Antibody Fv variants against a Nitrospirota BamD-like domain

The binder covers a mostly helical surface, with adjoining loops, on an outer membrane lipoprotein BamD-like domain-containing protein from Nitrospirota. Aromatic and aliphatic side chains lie there among charged and polar ones.

Target: MLSASQGWQFWNSMGDITSTSDPFKLLNLANEFDRAGVLTYAIELYIKILDQYPDTLEAVAARLAVFLIAKRYENEGNKETAISLVRKVTVIANENC

Starting Fv: VH: QVQLQESGPGLVKPSETLSLTCTVSGFSVFFYPLHWVRQAPGKGLEWLGVIGVTGITNYNTPFTSRLTISVDTSKNQFSLKLSSVTAADTAVYYCARERRNAFDHWGQGTLVTVSS VL: EIVLTQSPDFQSVTPKEKVTITCRASQSVSNYLHWYQQKPDQSPKLLIKHASTLESGIPSRFSGSGSGTDFTLTINSLEAEDAATYYCQQTKSSLLTFGQGTKLEIK

Folding the sequences together gives this model.
Amino acid sequence: MLSASQGWQFWNSMGDITSTSDPFKLLNLANEFDRAGVLTYAIELYIKILDQYPDTLEAVAARLAVFLIAKRYENEGNKETAISLVRKVTVIANENC
Amino acid sequence: QVQLQESGPGLVKPSETLSLTCTVSGFSVFFYPLHWVRQAPGKGLEWLGVIGVTGITNYNTPFTSRLTISVDTSKNQFSLKLSSVTAADTAVYYCARERRNAFDHWGQGTLVTVSS
Amino acid sequence: EIVLTQSPDFQSVTPKEKVTITCRASQSVSNYLHWYQQKPDQSPKLLIKHASTLESGIPSRFSGSGSGTDFTLTINSLEAEDAATYYCQQTKSSLLTFGQGTKLEIK
Repeated sequence: MLSASQGWQFWNSMGDITSTSDPFKLLNLANEFDRAGVLTYAIELYIKILDQYPDTLEAVAARLAVFLIAKRYENEGNKETAISLVRKVTVIANENC
Repeated sequence: QVQLQESGPGLVKPSETLSLTCTVSGFSVFFYPLHWVRQAPGKGLEWLGVIGVTGITNYNTPFTSRLTISVDTSKNQFSLKLSSVTAADTAVYYCARERRNAFDHWGQGTLVTVSS
Repeated sequence: EIVLTQSPDFQSVTPKEKVTITCRASQSVSNYLHWYQQKPDQSPKLLIKHASTLESGIPSRFSGSGSGTDFTLTINSLEAEDAATYYCQQTKSSLLTFGQGTKLEIK
């Protein structure tokens, strides 16, 4: 799994990808980072979708993806990270109501 | 209620590092992207960079080699370090919270002067 | 880099008149264009987000319109407290930019 420094370098090499306003393209990019194990970038993009596009199918998918990442952290023994991810998703959902 | 407050030295010598802290209340730095913006005297707003909810940073192009933004969740603070400063870095520095893609709350700003 | 060009740079306006400020982007920003008001010696304050959505607590005399590259902030029936500098901001790009600002003064 990439370190935070390695993830930053990977992010920069992708150019201005985070500038897309299309939730489908954001979800696809987030999924690519997730599949590549660059979880910090994947999570950042999933949360961007939840905040900016809360009423979309992409937001539903992003929420599920973050919960699955949280489950993976829990299974690896990193319960604090898992709890923090669940809290982030929960706070965003309450802010959009 | 949401509040942000910048703090740090108002005077910094050329070639040294400008260091500022934004102390936050009414929300947790843990949940929101957090930005630094500056405004030279009599000039417009210049975006410096952001730290995301996962700790990923993104800096405006002129600052990529000199700027570090960091967060301390336990103190509910985030900070800015700008190295190798010159007189061109004299400005009012603002911290701001991003929510729903816009900067909905800003600090009051703090003037930093770079002078011998 | 997406450049935002505001017009005019400066405008002196009589109270109760309608004021229109424009912001033109060098490439499409969709609706990821926001407006801020900065009164003298104060921090910026969010007025309009996503081109046309009025922020809570902002008077209804403020409105925004546009999409893509051409955007307009309108103040219907200008008040004395509206004397300020106004900035547009795009957040379409990961490299965020502000317009150069439009200063409004009251005659």

All structures and effects described here come from computation, not from experiment. Binder residues carry H: or L: for the heavy or light chain, and target residues have no prefix. Numbering is sequential along each chain. Each mutant is built on and compared with the working design, the best so far, which is initially the starting Fv.

The first mutant is H:I56S/L:K92T. H:Ile56 in CDR-H2 rests against Thr40, Tyr41 and Glu44, and L:Lys92 in CDR-L3 against Ser19. Carrying these substitutions, the binder is predicted to bind far worse than the working design. No reliable complex emerges. Serine may be too small and polar for the patch around Tyr41, though the two effects are not separated.

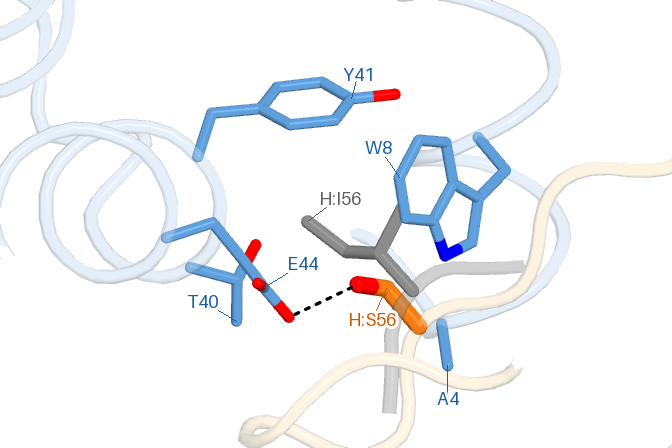
H:I56S near Thr40, Tyr41 and Glu44, with the old side chain gray, the new one orange and target residues blue. Here and below, any dashes link polar atoms that lie close in one sampled model; the text goes by what most predictions agree on, which may be fewer bonds.

H:I56A/H:N101S changes the same isoleucine along with H:Asn101, which meets Gln52 from CDR-H3. Under this pair, predicted affinity drops sharply. The placement of the Fv is uncertain. Alanine is nonpolar but short, so lost bulk at H:56 is a plausible cause.

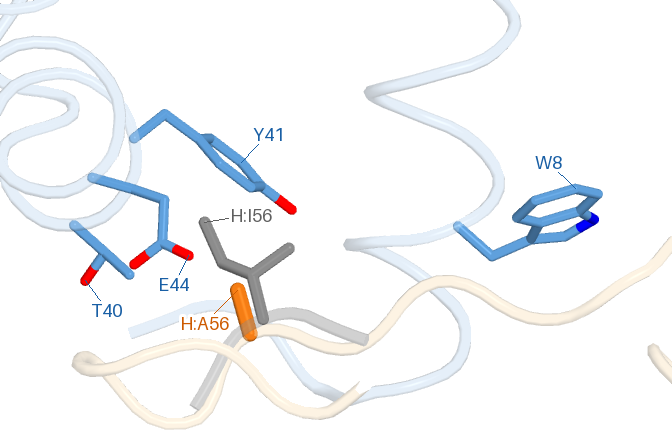
H:I56A beside Trp8, Thr40, Tyr41 and Glu44.

H:F31E/H:I56V trims that isoleucine by one carbon and replaces H:Phe31, whose ring extends from CDR-H1 onto Arg87, Lys88 and Val91. Incorporating both is expected to reduce affinity greatly, and the binding mode is unresolved. Despite the basic residues nearby, glutamate may be a poor cover for their aliphatic stems and for Val91.

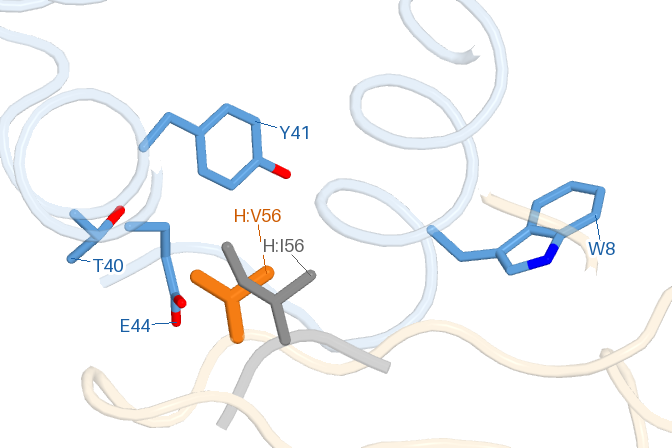
H:I56V beside Trp8, Thr40, Tyr41 and Glu44.

H:F31Y/H:R99T adds a hydroxyl to the same ring and replaces H:Arg99 of CDR-H3, which lies along Glu95, forms a salt bridge with it and hydrogen-bonds to its backbone. This mutant is modelled as binding the target worse. There is no dependable structure to inspect, but threonine lacks the charge and reach to hold Glu95 as arginine does, which may explain the loss.

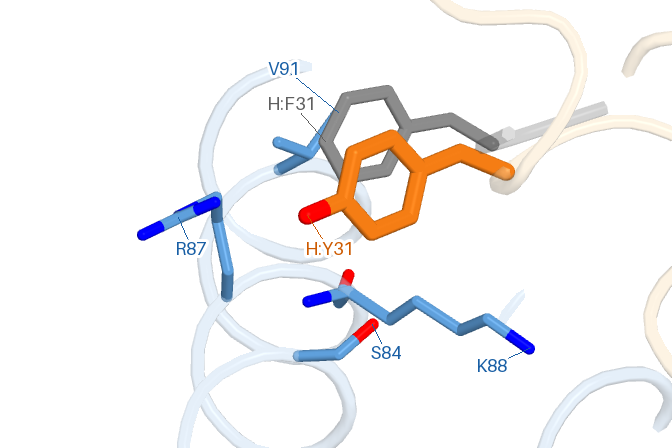
H:F31Y among Ser84, Arg87, Lys88 and Val91.

H:F30A/H:N101L alters the asparagine beside Gln52 and H:Phe30 of CDR-H1, which covers Ser84 and Lys88 and bonds to the lysine through its own backbone. With these substitutions, the binder is predicted to bind much like the working design, which is kept. H:Ala30 only grazes Lys88, H:Leu101 still meets Gln52, and H:Arg100 gains packing against Asp51. Neither the ring nor the amide seems essential.

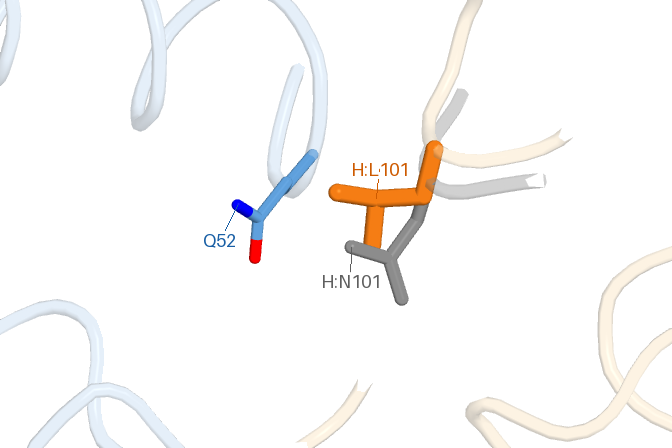
H:N101L next to Gln52.

H:I56T/L:L95Q replaces the isoleucine over Thr40, Tyr41 and Glu44, together with a CDR-L3 leucine that has no lasting target contact. Under this pair, computed affinity falls steeply, and the Fv finds no convincing position. Threonine's hydroxyl may suit the patch poorly, or glutamine may disturb the Fv internally.

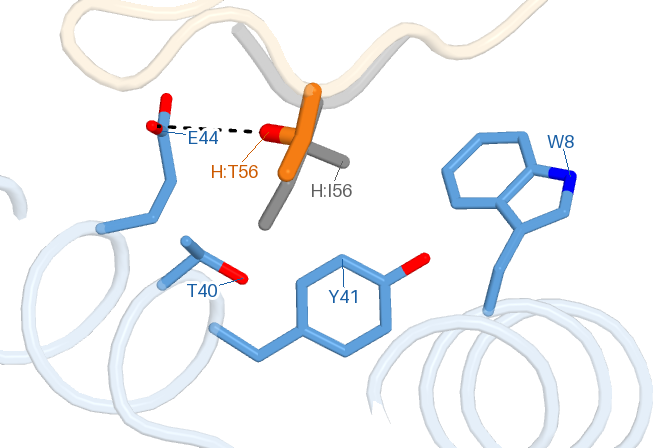
H:I56T beside Trp8, Thr40, Tyr41 and Glu44.

H:F30S/L:Y32N exchanges two aromatic residues for small polar ones. H:Phe30 covers Ser84 and Lys88, while L:Tyr32 in CDR-L1 touches Ser21 and hydrogen-bonds to Tyr53. Incorporating both is predicted to boost affinity greatly, and this becomes the working design. H:Ser30 only brushes Lys88, as L:Asn32 does Ser19 and Ser21. However, H:Val53 now packs against Glu44, and H:Arg100 gains a hydrogen bond to the Asp51 backbone. Shedding bulk may let the neighbouring loops seat better, though neither substitution can be credited alone.

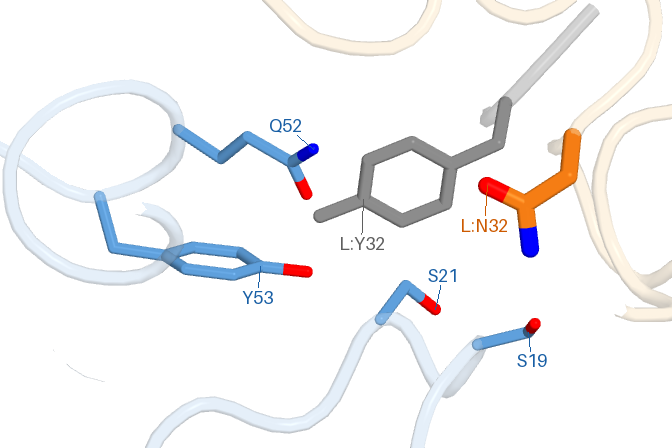
L:Y32N among Ser19, Ser21, Gln52 and Tyr53.

H:Y32L/H:R100P involves two hydrogen-bonding residues. H:Tyr32 in CDR-H1 bonds to Glu95, and H:Arg100 in CDR-H3 to Asp51 and Asn96. This mutant is expected to bind far worse, and it yields no trustworthy complex. Neither new side chain can form such bonds, and proline, which also lacks a backbone NH, may distort the loop.

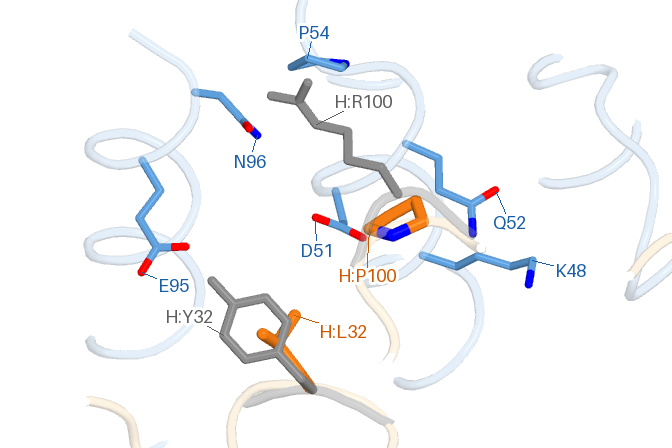
H:R100P and H:Y32L laid onto the earlier design's pose, near Asp51, Glu95 and Asn96.

H:F31H/L:S30N changes the ring over Arg87, Lys88 and Val91, plus a CDR-L1 serine that just reaches Ser21. Carrying the pair, the binder is predicted to match the working design, so neither is adopted. Both new residues keep their predecessors' contacts, although the H:Val53 backbone loses its bond to Lys88. Histidine's flat ring apparently stands in for phenylalanine.

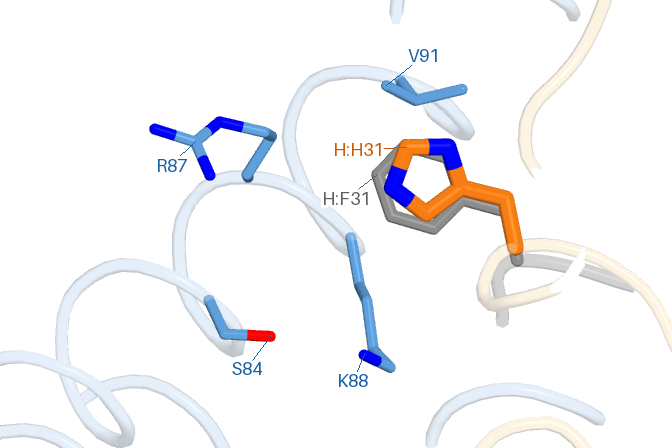
H:F31H among Ser84, Arg87, Lys88 and Val91.

H:S30W/H:G52R enlarges two residues with only glancing contacts, H:Ser30 at Lys88 and H:Gly52 of CDR-H2 at Glu44. Under these substitutions, modelled affinity goes down. H:Trp30 covers Ser84 and Lys88, with a backbone bond to the latter. H:Arg52 reaches Trp8 and forms a salt bridge with Glu44, but sits near the like charge of Lys48. Meanwhile H:Val53 loses its packing against Glu44, and H:Thr54 its bond to the Thr40 backbone. Repulsion and crowding probably outweigh the added contacts.

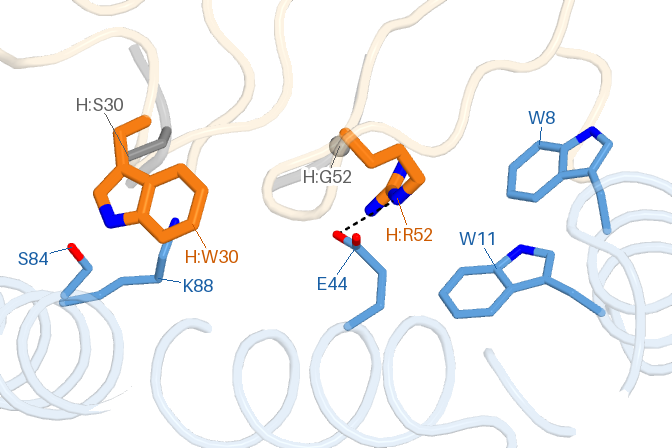
H:G52R and H:S30W with Trp8, Glu44, Ser84 and Lys88.

L:S30H/L:K92T replaces the serine that skims Ser21 and the lysine whose backbone now bonds to Ser19. Incorporating both is expected to leave affinity about the same, and the working design stands. L:His30 makes no persistent contact, L:Thr92 lightly touches Gly15 and Ser19, and H:Ile56 loses its packing against Glu44. These two light-chain side chains appear to contribute little.

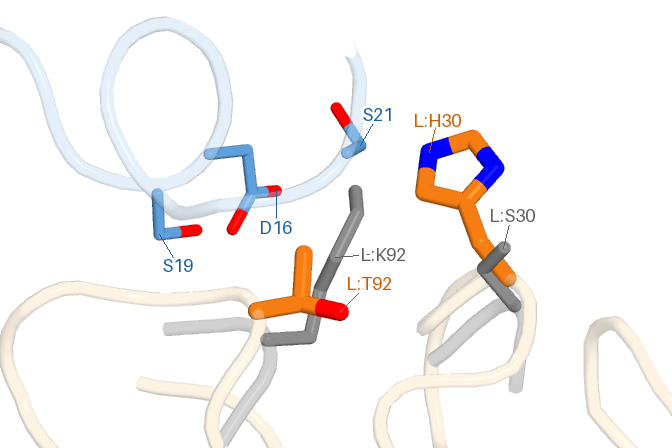
L:K92T and L:S30H near Asp16, Ser19 and Ser21.

H:Y32H/H:I56Y changes the tyrosine bonded to Glu95 and the isoleucine now resting on Tyr41 and Glu44. The prediction for this mutant is weaker binding. H:His32 preserves the bond, and H:Tyr56 adds Trp8 and Trp11 to its partners. Yet H:Val53 gives up its Glu44 packing and Lys88 bond, and H:Thr54 its bond to Thr40. The larger ring may gain its contacts by displacing the rest of CDR-H2.

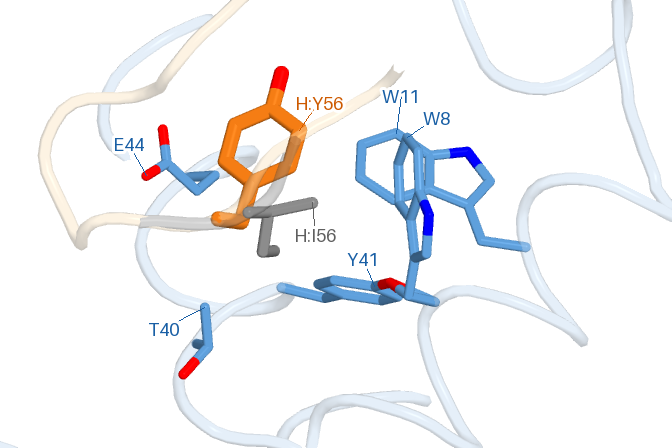
H:I56Y among Trp8, Trp11, Tyr41 and Glu44.

H:V53Y/H:I56V shortens the same isoleucine and enlarges H:Val53 in CDR-H2, which lies against Glu44 and Ile47 and bonds through its backbone to Glu44 and Lys88. Carrying both, the binder is predicted to bind worse than the working design. H:Tyr53 keeps those contacts, reaches Lys48, Asp51 and Ile92, and hydrogen-bonds to Asp51. H:Val56 meets Trp11 and Tyr41, and H:Asn101 gains a bond to Gln52. However, H:Thr54 loses packing against Thr40, and the H:Arg100 backbone releases Asp51, perhaps because the tyrosine competes for it.

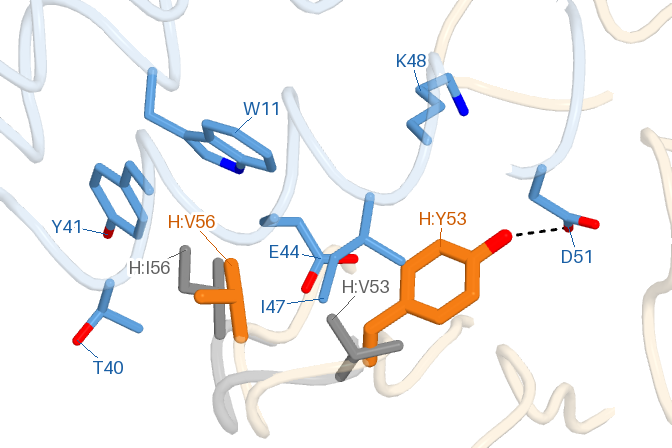
H:V53Y and H:I56V with Trp11, Tyr41, Glu44, Ile47 and Asp51.

H:F31V/L:N32Y replaces the ring over Arg87, Lys88 and Val91, and restores tyrosine where L:Asn32 brushes Ser19 and Ser21. Under this pair, predicted affinity goes up, and both enter the working design. H:Val31 leaves Arg87 and nestles against Lys88, Val91 and Ile92. L:Tyr32 touches Thr20 and regains its bond to Tyr53, while H:Val53 trades its bond to Lys88 for packing. A compact branched residue may fit this helix better, and tyrosine spans a gap that asparagine does not, so either could supply the gain.

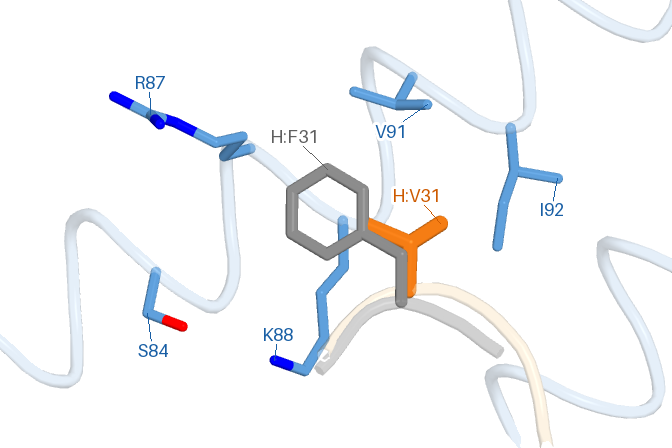
H:F31V among Arg87, Lys88, Val91 and Ile92.

H:T54V/H:R97H pairs a CDR-H2 substitution with one in CDR-H3. H:Thr54 sits against Thr40, Ile43 and Glu44, hydrogen-bonding to Glu44 and the Thr40 backbone, whereas H:Arg97 has no regular target contact. Incorporating both is computed to reduce affinity severely. H:Val54 keeps the packing and its own backbone bond to Glu44 but loses both hydroxyl bonds. New contacts from H:Ser30 to Lys88 and H:Tyr32 to Asp51 do not compensate. The missing hydroxyl is a likely cause, though H:Arg97 may also support its loop.

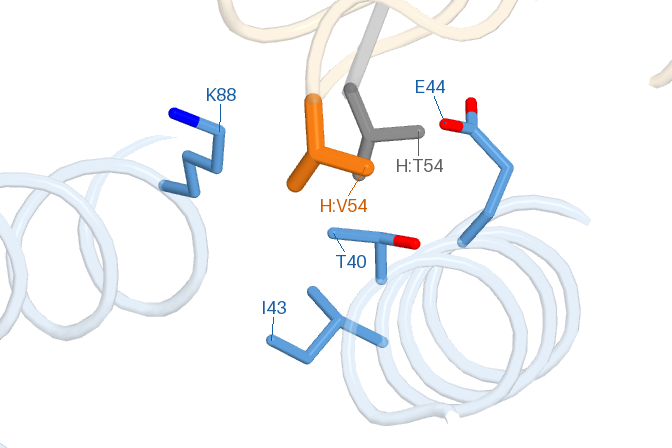
H:T54V beside Thr40, Ile43 and Glu44.

H:R99I/H:R100F makes two CDR-H3 arginines hydrophobic. H:Arg99 holds Glu95, H:Arg100 holds Asp51, and both hydrogen-bond to Asn96. This mutant is predicted to bind far worse, with no well-defined bound arrangement. Nonpolar side chains presumably leave this acidic, polar patch without partners.

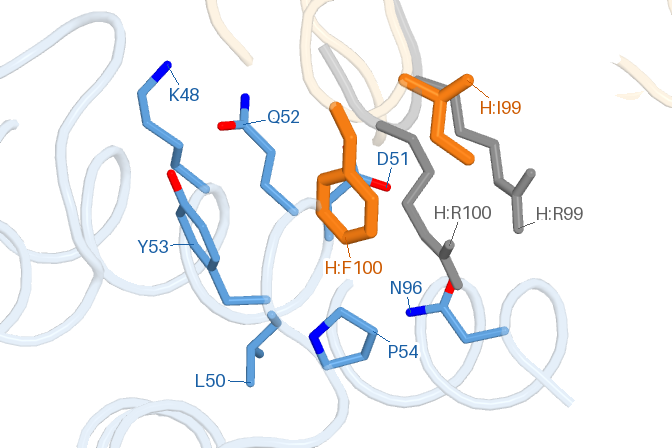
H:R100F and H:R99I laid onto the earlier design's pose, near Asp51, Gln52 and Asn96.

The best design overall is the H:F31V/L:N32Y mutant, predicted to bind far better than the starting Fv through a confidently modelled interface. With L:Tyr32 restored, its net difference from the start is H:F30S/H:F31V.

Final Fv: VH: QVQLQESGPGLVKPSETLSLTCTVSGFSVSVYPLHWVRQAPGKGLEWLGVIGVTGITNYNTPFTSRLTISVDTSKNQFSLKLSSVTAADTAVYYCARERRNAFDHWGQGTLVTVSS VL: EIVLTQSPDFQSVTPKEKVTITCRASQSVSNYLHWYQQKPDQSPKLLIKHASTLESGIPSRFSGSGSGTDFTLTINSLEAEDAATYYCQQTKSSLLTFGQGTKLEIK

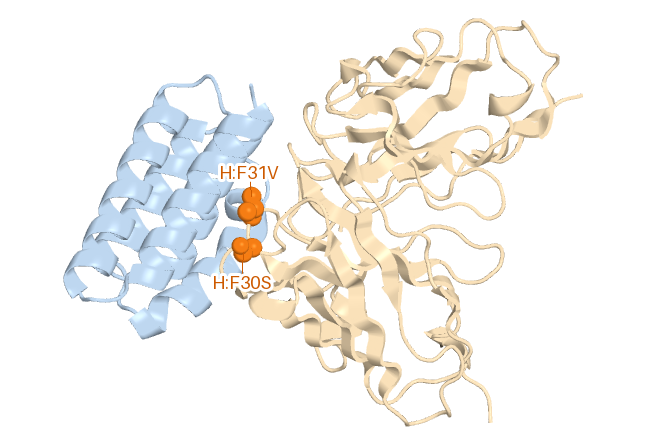
The whole final complex, with the target pale blue, the binder pale orange and the side chains changed by H:F30S/H:F31V as orange spheres.

The predictions favor compact residues facing the Lys88 helix: serine at H:30, whose backbone bonds to the lysine, and valine at H:31, against Val91 and Ile92. Around Glu44 they favor glycine at H:52, valine at H:53, threonine with its hydroxyl at H:54, and a mid-sized hydrophobic isoleucine at H:56, against Trp8, Trp11 and Tyr41. Arginines at H:99 and H:100 suit Asp51, Glu95 and Asn96. In the light chain, L:Tyr32 reaches Tyr53, and CDR-L3 holds Ser19 and Thr20 through its backbone, with L:Ser93 bonding to Asp16.

Since the substitutions come in pairs, these single-position preferences are inferences. H:101, L:30 and L:92 appear to allow some variation. The predictions argue against shrinking H:56, stripping the polar groups from H:54, H:99 or H:100, and adding bulk to CDR-H2 that gains contacts at the expense of existing hydrogen bonds.